Tuning a nanobody against an alphaproteobacterial response regulator

The surface this nanobody covers is made of two helices and their neighbouring loops, where leucines and alanines lie next to arginines and acidic side chains. It belongs to a response regulator from Alphaproteobacteria, and the sequence here may be just one domain of that protein. All the structures and binding outcomes below come from computational prediction, and none has been measured.

Target sequence: MIAPHPLTGVSVLVLEDNFYIAEESQRTLEDAGAHVLGPCRDLEETLQALQDNHPHCAVVDINLGQGPTFEPARALRAAGVAVLLVTGYDSAIIPPDLKDAPCLHKPVDARRLVTAVASTCHRKS

Starting nanobody: QVQLVESGGALVQPGGSLRLSCAASGFTVFDYVMRWYRQAPGKEREWVAGMYAAYDFTSYEDSVKGRFTISRDDARNTVYLQMNSLKPEDTAVYYCNVDIDRQYWGQGTQVTVSS

Predicted starting complex, target first:
Amino acid sequence: MIAPHPLTGVSVLVLEDNFYIAEESQRTLEDAGAHVLGPCRDLEETLQALQDNHPHCAVVDINLGQGPTFEPARALRAAGVAVLLVTGYDSAIIPPDLKDAPCLHKPVDARRLVTAVASTCHRKS
Amino acid sequence: QVQLVESGGALVQPGGSLRLSCAASGFTVFDYVMRWYRQAPGKEREWVAGMYAAYDFTSYEDSVKGRFTISRDDARNTVYLQMNSLKPEDTAVYYCNVDIDRQYWGQGTQVTVSS
């Protein structure tokens, strides 16, 4: 029915500026077997993480403190990393260049997060 | 209208060098994510290198790091891929790509590395 560790061998970067949400996301993904990079809080930390690492995919919360932010997702896409967007906003605010990225609307539970990451992480970009 | 035109592909010997060009029109390469992909016969298209110039960011697939360099010329609105120390496994059609309101692709340029 459910694999005990569906993300075994998967490397995921988490971008989220809320400490508690980031910790919960990291724990959820690690419990599913993933290796988590970050959590990163912003573009600068995302770029630093990409210097020495090439994650399979990234979970990108666009609600980064000061309203919707899309530059980290663009940097990840430039690096060939598959991007899963997480948003509390209407999907209409997603810029045209990111409309083809998978998107989860908040609230996101553990099962939905793991399923979406599994689907996203093995895609070539 | 958005267009990408790749050029510079050729037949070269192992250890040789090539520079590919991606001439862009309809948008400014500085402002958008630009990427190079390649596709070898019978294989899926794979990401090779990318650039987000507004943030001075470049990144490379592991097998080309140190051998390939992505760069740009803003006056010519052109992105380059300098390929050094070429190997037979680099043989592929190379494509330039941009994300604007959808993904746009050029028609590709063939690189063949063979004795």

Numbering runs sequentially along each chain, with no antibody scheme applied. In the starting model, the binder's Val33 and Arg35 (CDR1) and Trp47 (framework) gather around target Ala78. Tyr52, Tyr55, Phe57 and Ser59 (CDR2) lie across the helices, while Asp99 and Ile100 (CDR3) reach target Arg77 and Asp97. Each step modifies the best design so far, the incumbent, and is judged against it.

Step 1 is R35Q in CDR1. The binder's Arg35 hydrogen-bonds to the backbone of target Arg77 and packs against Ala78, despite lying near Arg77's positive charge. The substitution is predicted to be severely damaging. Glutamine only grazes Arg77, the pose shifts, and the binder loses both Trp47's hydrogen bond to the Ala78 backbone and Phe57's contact with Ala75. Arginine's reach to the backbone seems to be worth more than the charge repulsion costs.

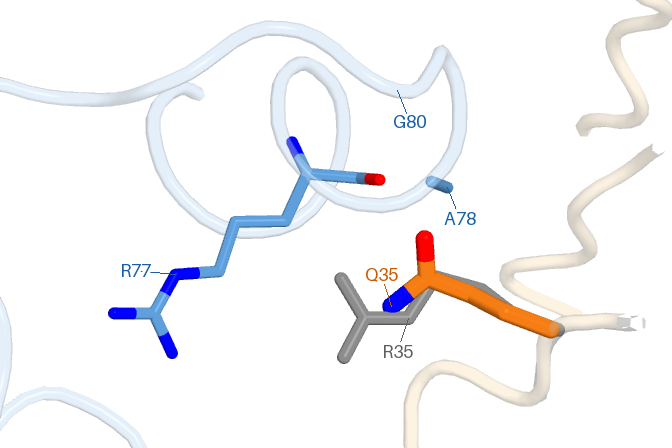
R35Q beside target Arg77, Ala78 and Gly80, with the old side chain gray, the new one orange and target residues blue. The close-ups each come from a single predicted structure, whose polar contacts are dashed; the text follows the consensus of the predictions, so the two can differ.

Step 2, D99Y, replaces the CDR3 aspartate that forms a salt bridge with target Arg77. The variant is predicted to bind far worse, and the model cannot place it with confidence. Tyrosine is bulky and neutral, so the likely problem is a lost charge pair, perhaps with crowding as well.

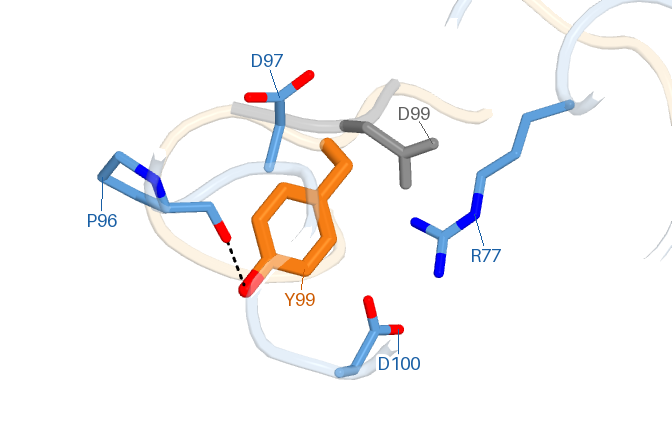
D99Y with target Arg77, Pro96, Asp97 and Asp100.

Step 3 tries F57L in CDR2, where the phenylalanine rests on target Leu47, Leu50, Ala75, Ala78 and Ala79. The modelled interaction gets much weaker, with no reliable pose. Leucine is hydrophobic too, but it probably cannot span this patch as a broad, flat ring does.

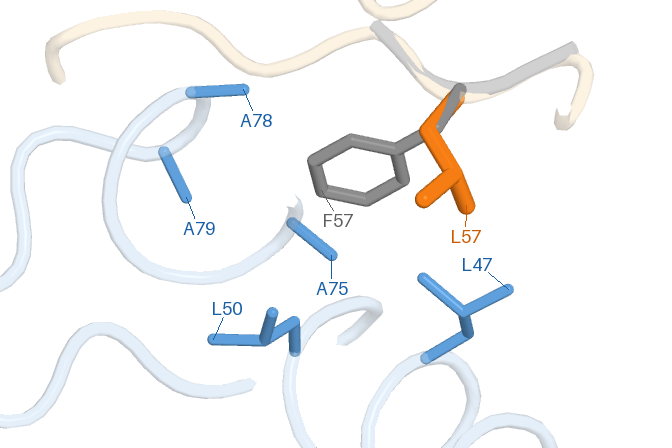
F57L laid onto the earlier design's pose, with target Leu47, Leu50, Ala75, Ala78 and Ala79.

Step 4 is A53S, at a CDR2 position with no lasting contact to the target. It is predicted to be advantageous and becomes the incumbent. Serine has no lasting contact either, although the binder's Asp62 gains a hydrogen bond to target His54. An indirect effect on the loop's shape or seating is plausible, but the contacts do not establish one.

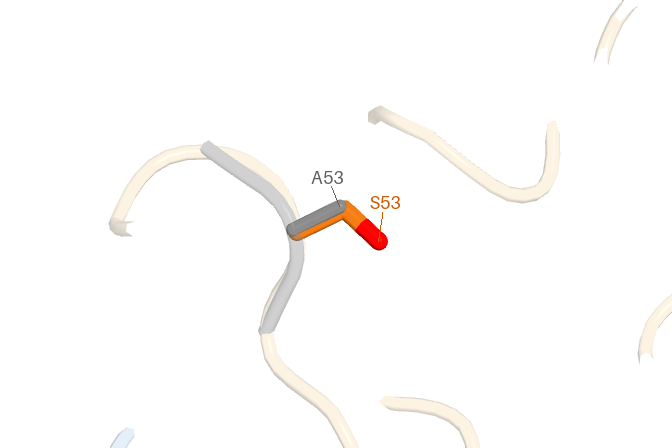
A53S, with no target residue near enough to be drawn.

Step 5 makes D101Q in CDR3, where the aspartate only brushes target Pro96. This variant underperforms badly in silico and has no dependable pose. Such a faint contact does not explain the loss, so the aspartate may matter through its charge or through the conformation of the loop.

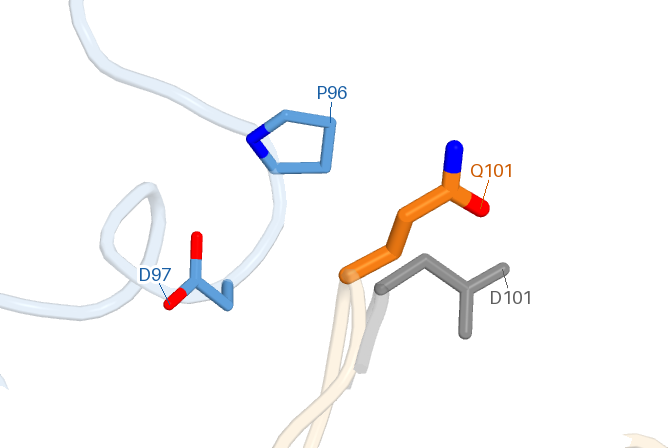
D101Q near target Pro96 and Asp97.

Step 6 combines Y55N and I100M. The binder's Tyr55 packs against target Leu43 and Glu71, and its Ile100 makes a backbone-to-backbone hydrogen bond with target Asp97. The pair is expected to hurt a great deal. Methionine keeps the backbone bond, while asparagine just skims Leu43, Glu71 and Ala75. The lost aromatic packing is the natural suspect, but this step cannot separate the two substitutions.

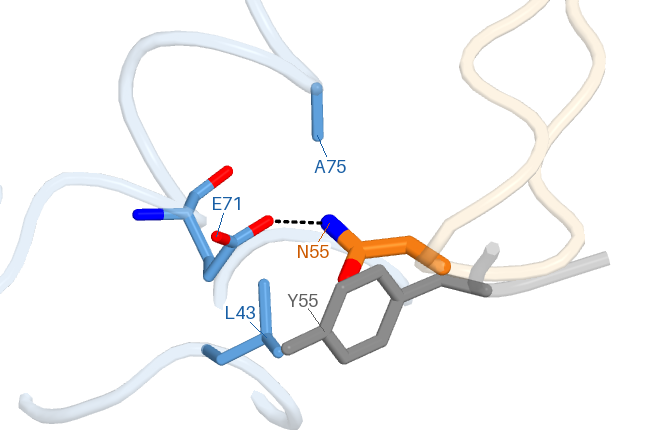
Y55N with target Leu43, Glu71 and Ala75.

Step 7 is I100F alone, again changing the CDR3 residue whose backbone pairs with target Asp97. It is predicted to bind better and is carried forward along with Ser53. The backbone bond persists, and elsewhere the binder's Phe57 loses its contact with target Leu50. The contacts offer no clear reason for the gain, though the ring might help hold CDR3 in a favorable shape.

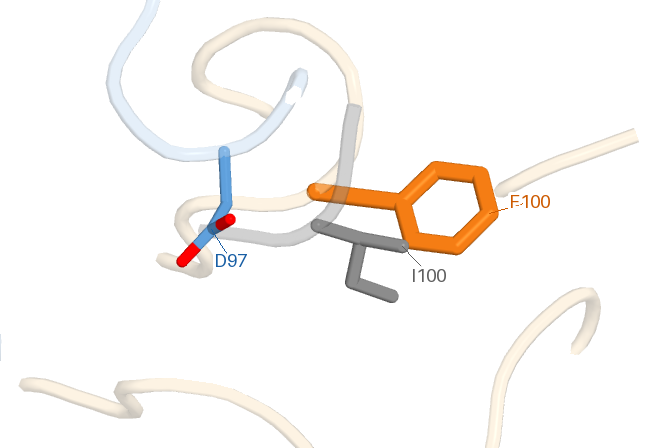
I100F next to target Asp97.

Step 8 applies D101Q to the new incumbent, in which Asp101 still just brushes target Pro96. Once more the substitution is predicted to be strongly damaging. Glutamine keeps the faint contact, but the pose moves, and the binder's Tyr52 now packs on target Ala75. The same outcome in two backgrounds suggests that Asp101 has a role beyond what it touches.

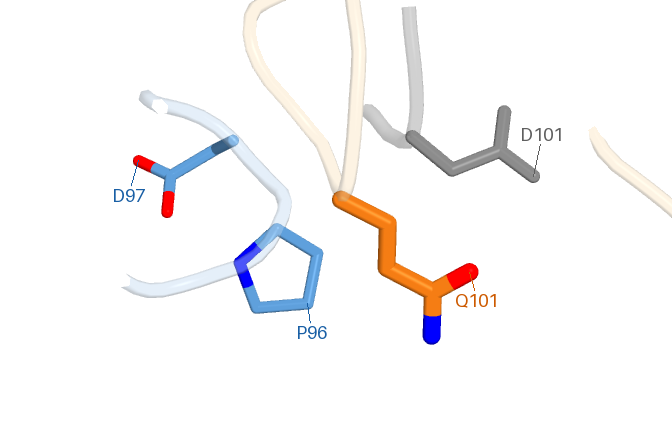
D101Q alongside target Pro96 and Asp97.

Step 9 introduces Y52H in CDR2. In the incumbent, this tyrosine packs against target Arg74. The modelled interaction becomes far weaker, and no convincing pose emerges. A tyrosine ring is a good partner for an arginine side chain, and the smaller, more polar histidine may cover it poorly.

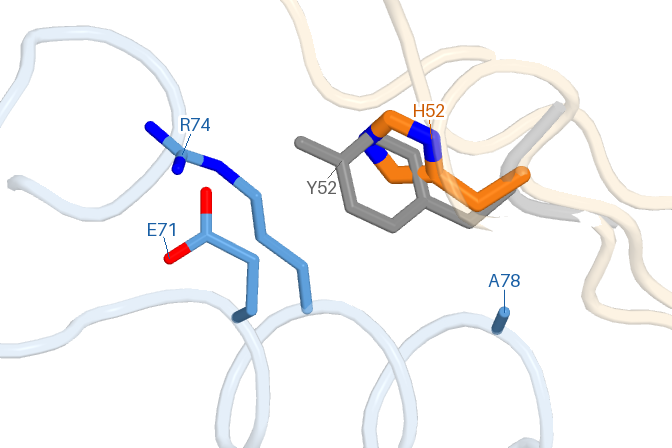
Y52H laid onto the earlier design's pose, with target Glu71, Arg74 and Ala78.

Step 10, Y52F, keeps the ring that lies on target Arg74 and removes only its hydroxyl. It is predicted to bind much worse, again without a trustworthy pose. A ring alone therefore appears insufficient. The hydroxyl may suit the charged surroundings of target Arg74 and Glu71, although it has no steady hydrogen bond to the target in this incumbent.

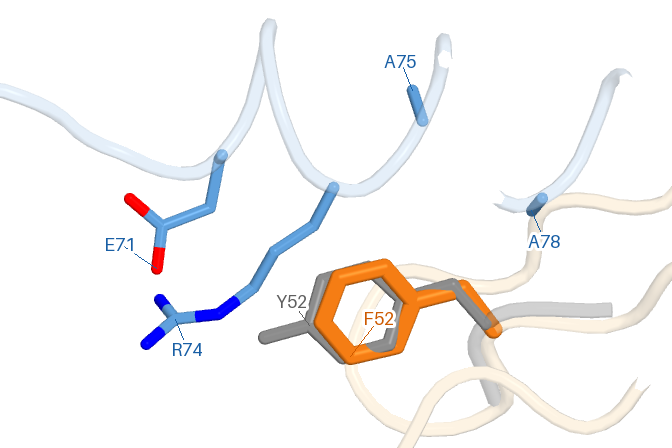
Y52F laid onto the earlier design's pose, with target Glu71, Arg74, Ala75 and Ala78.

Step 11 pairs Y52D with Y55W, replacing the tyrosine on target Arg74 and the one on target Leu43 and Glu71. The combination underperforms by a wide margin in silico, and its placement is uncertain. Aspartate could in principle pair with Arg74, but it lacks a ring and would sit near the acidic Glu71. Since the other changes at position 52 could account for a loss this large, little can be said about tryptophan at 55.

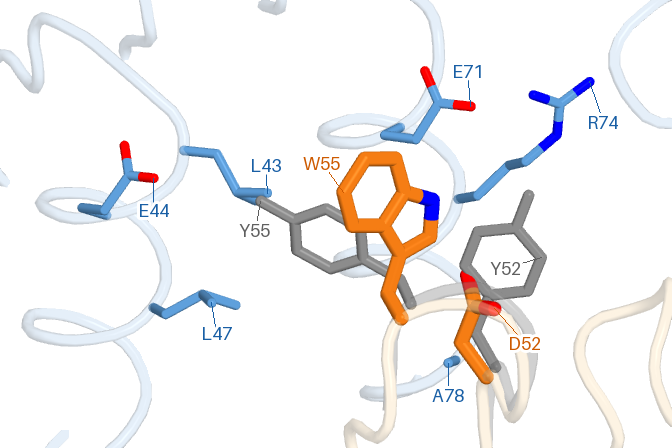
Y52D and Y55W laid onto the earlier design's pose, with target Leu43, Glu44, Leu47, Glu71, Arg74 and Ala78.

Step 12 is R35D, reversing the charge of the arginine that bonds to the backbone of target Arg77 and packs on Ala78. It is expected to hurt severely, and the model finds no settled pose. An acid near Arg77 sounds attractive, but aspartate is short and cannot donate a hydrogen bond to a backbone carbonyl. As with glutamine, the result points to a need for arginine's length and donor groups.

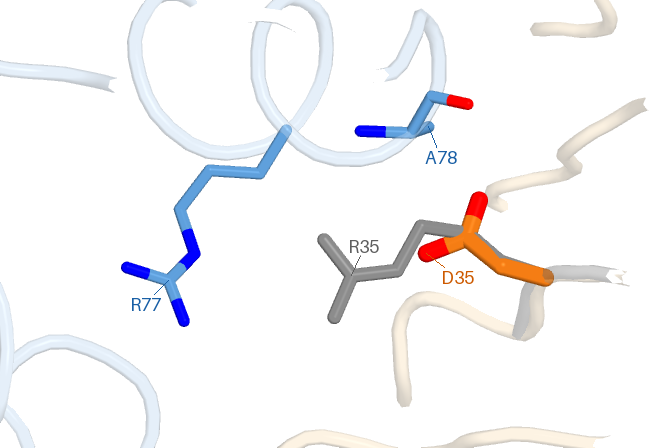
R35D laid onto the earlier design's pose, with target Arg77 and Ala78.

Step 13 makes F57L and D99L together. Here the binder's Phe57 covers target Leu47, Ala75, Ala78 and Ala79, and Asp99 holds the salt bridge to Arg77. The variant is predicted to bind far worse. Leu57 packs only on Ala75, Leu99 merely rests against Arg77, and Phe100 loses its backbone bond to target Asp97. Tyr52 gains a hydrogen bond to Glu71 and packing on Ala75, which is not enough to compensate. Both the reduced hydrophobic cover and the missing charge pair may contribute, in unknown shares.

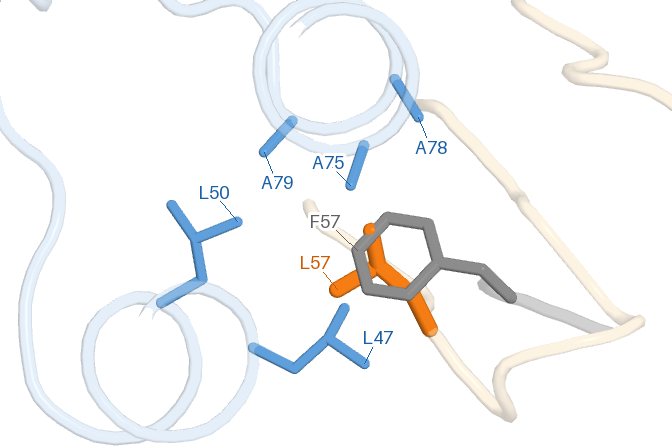
F57L with target Leu47, Leu50, Ala75, Ala78 and Ala79.

Step 14 is Q103D in CDR3, where the glutamine lightly touches target Arg77 and Asp100. The modelled interaction gets much weaker, even though the new aspartate forms a salt bridge with Arg77. That arginine already has a partner in the binder's Asp99, and another acid might compete with it or be repelled by target Asp100. A new salt bridge does not guarantee a better design.

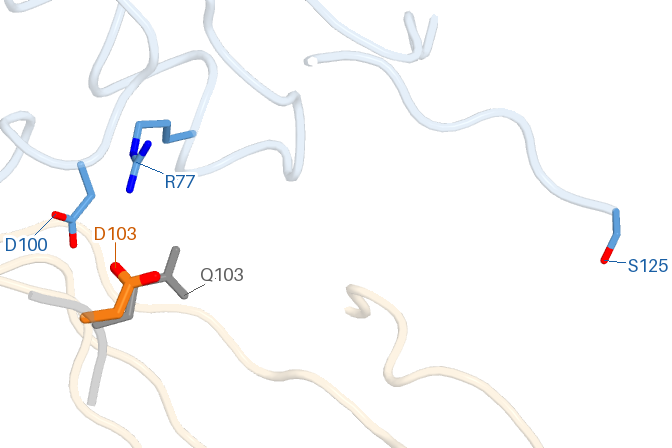
Q103D with target Arg77, Asp100 and Ser125.

Step 15 brings D31G in CDR1 and A54K in CDR2, and neither original residue has a steady contact with the target. Together they are expected to help, and both enter the incumbent. Gly31 stays out of contact, and Lys54 just reaches target Glu71. The binder's Tyr52 now hydrogen-bonds to Glu71 and packs against it, while Phe57 regains target Leu50. A more positive binder may sit better beside this glutamate, but neither substitution can be credited on its own.

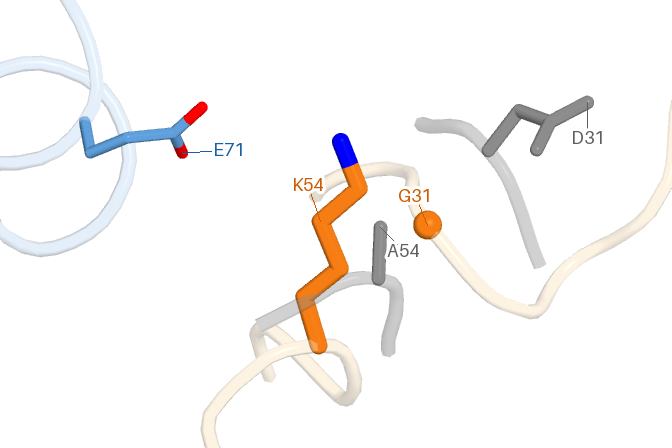
A54K and D31G, with target Glu71.

Step 16 tries Y55P, replacing the CDR2 tyrosine that packs on target Leu43 and Glu71. It is predicted to bind worse, though by less than the earlier losses. Proline keeps Leu43 but gives up Glu71, and the binder's Gln103 loses a hydrogen bond to target Asp100. Its compact ring probably supplies only part of the packing, and it may also constrain the loop.

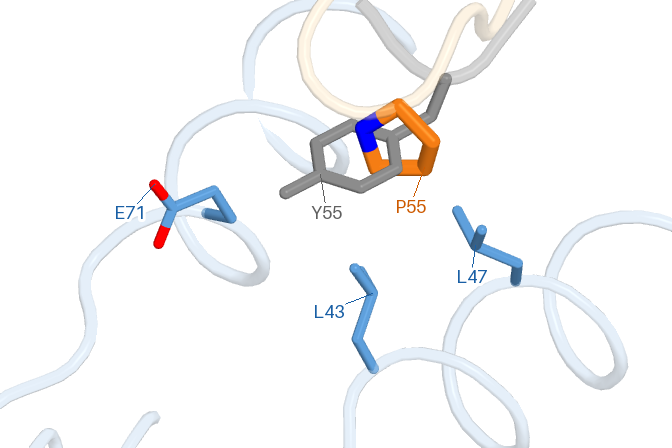
Y55P with target Leu43, Leu47 and Glu71.

Step 17 is F57V, at the ring that again spans target Leu47, Leu50, Ala75, Ala78 and Ala79. The substitution is predicted to be highly damaging and leaves no credible pose. Valine is smaller still than leucine, which fits the idea that this patch needs a large side chain as well as a hydrophobic one.

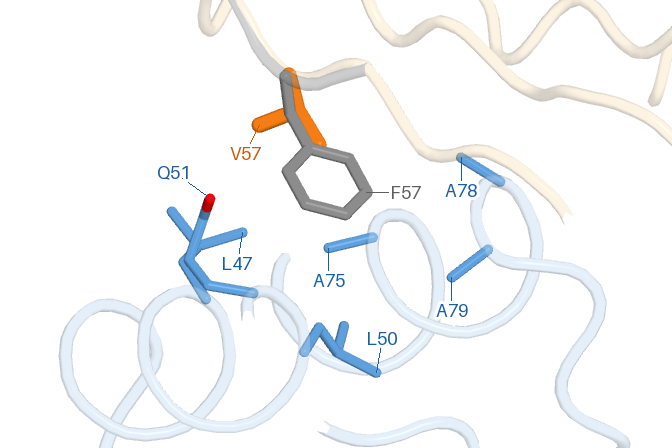
F57V laid onto the earlier design's pose, with target Leu47, Leu50, Gln51, Ala75, Ala78 and Ala79.

The best design overall is the incumbent from step 15, carrying D31G, A53S, A54K and I100F. It is predicted to bind far better than the starting nanobody, and its interface is modelled with confidence.

Final nanobody: QVQLVESGGALVQPGGSLRLSCAASGFTVFGYVMRWYRQAPGKEREWVAGMYSKYDFTSYEDSVKGRFTISRDDARNTVYLQMNSLKPEDTAVYYCNVDFDRQYWGQGTQVTVSS

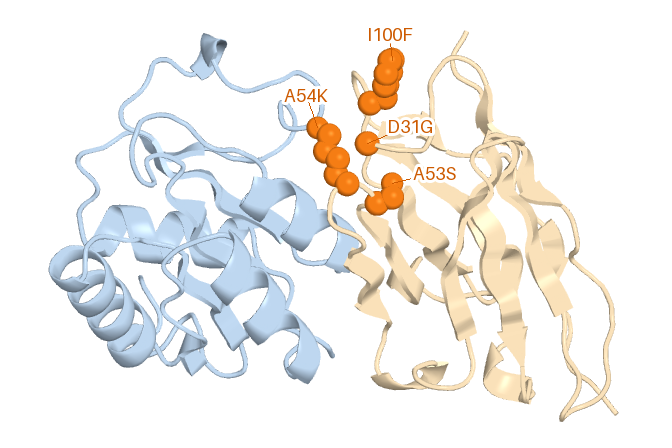
The whole final complex, with the target pale blue, the binder pale orange and the side chains that differ from the start shown as orange spheres.

For this target, the predictions favor a large aromatic residue at binder position 57, covering the target's leucine and alanine patch. They favor tyrosine at 52, hydroxyl included, against target Arg74 and Glu71, and tyrosine at 55 over Leu43 and Glu71. Target Arg77 is best served by two binder residues, with Arg35 bonding to its backbone and Asp99 pairing with its charge. Val33, Trp47 and Ser59 complete the modelled cover around target Arg74 and Ala78 to Gly80, but they are never varied, so their preferences are unknown.

In CDR3, the predictions favor phenylalanine at 100 with its backbone bonded to target Asp97, aspartate at 101 despite its slight contact, and glutamine at 103, which hydrogen-bonds to target Asp100. They argue against shrinking the aromatics, shortening Arg35, removing the charge at 99 or adding an acid at 103. The predicted gains come from side chains that touch the target little or not at all, so the most promising course is to preserve the central contacts and vary the loop positions around them.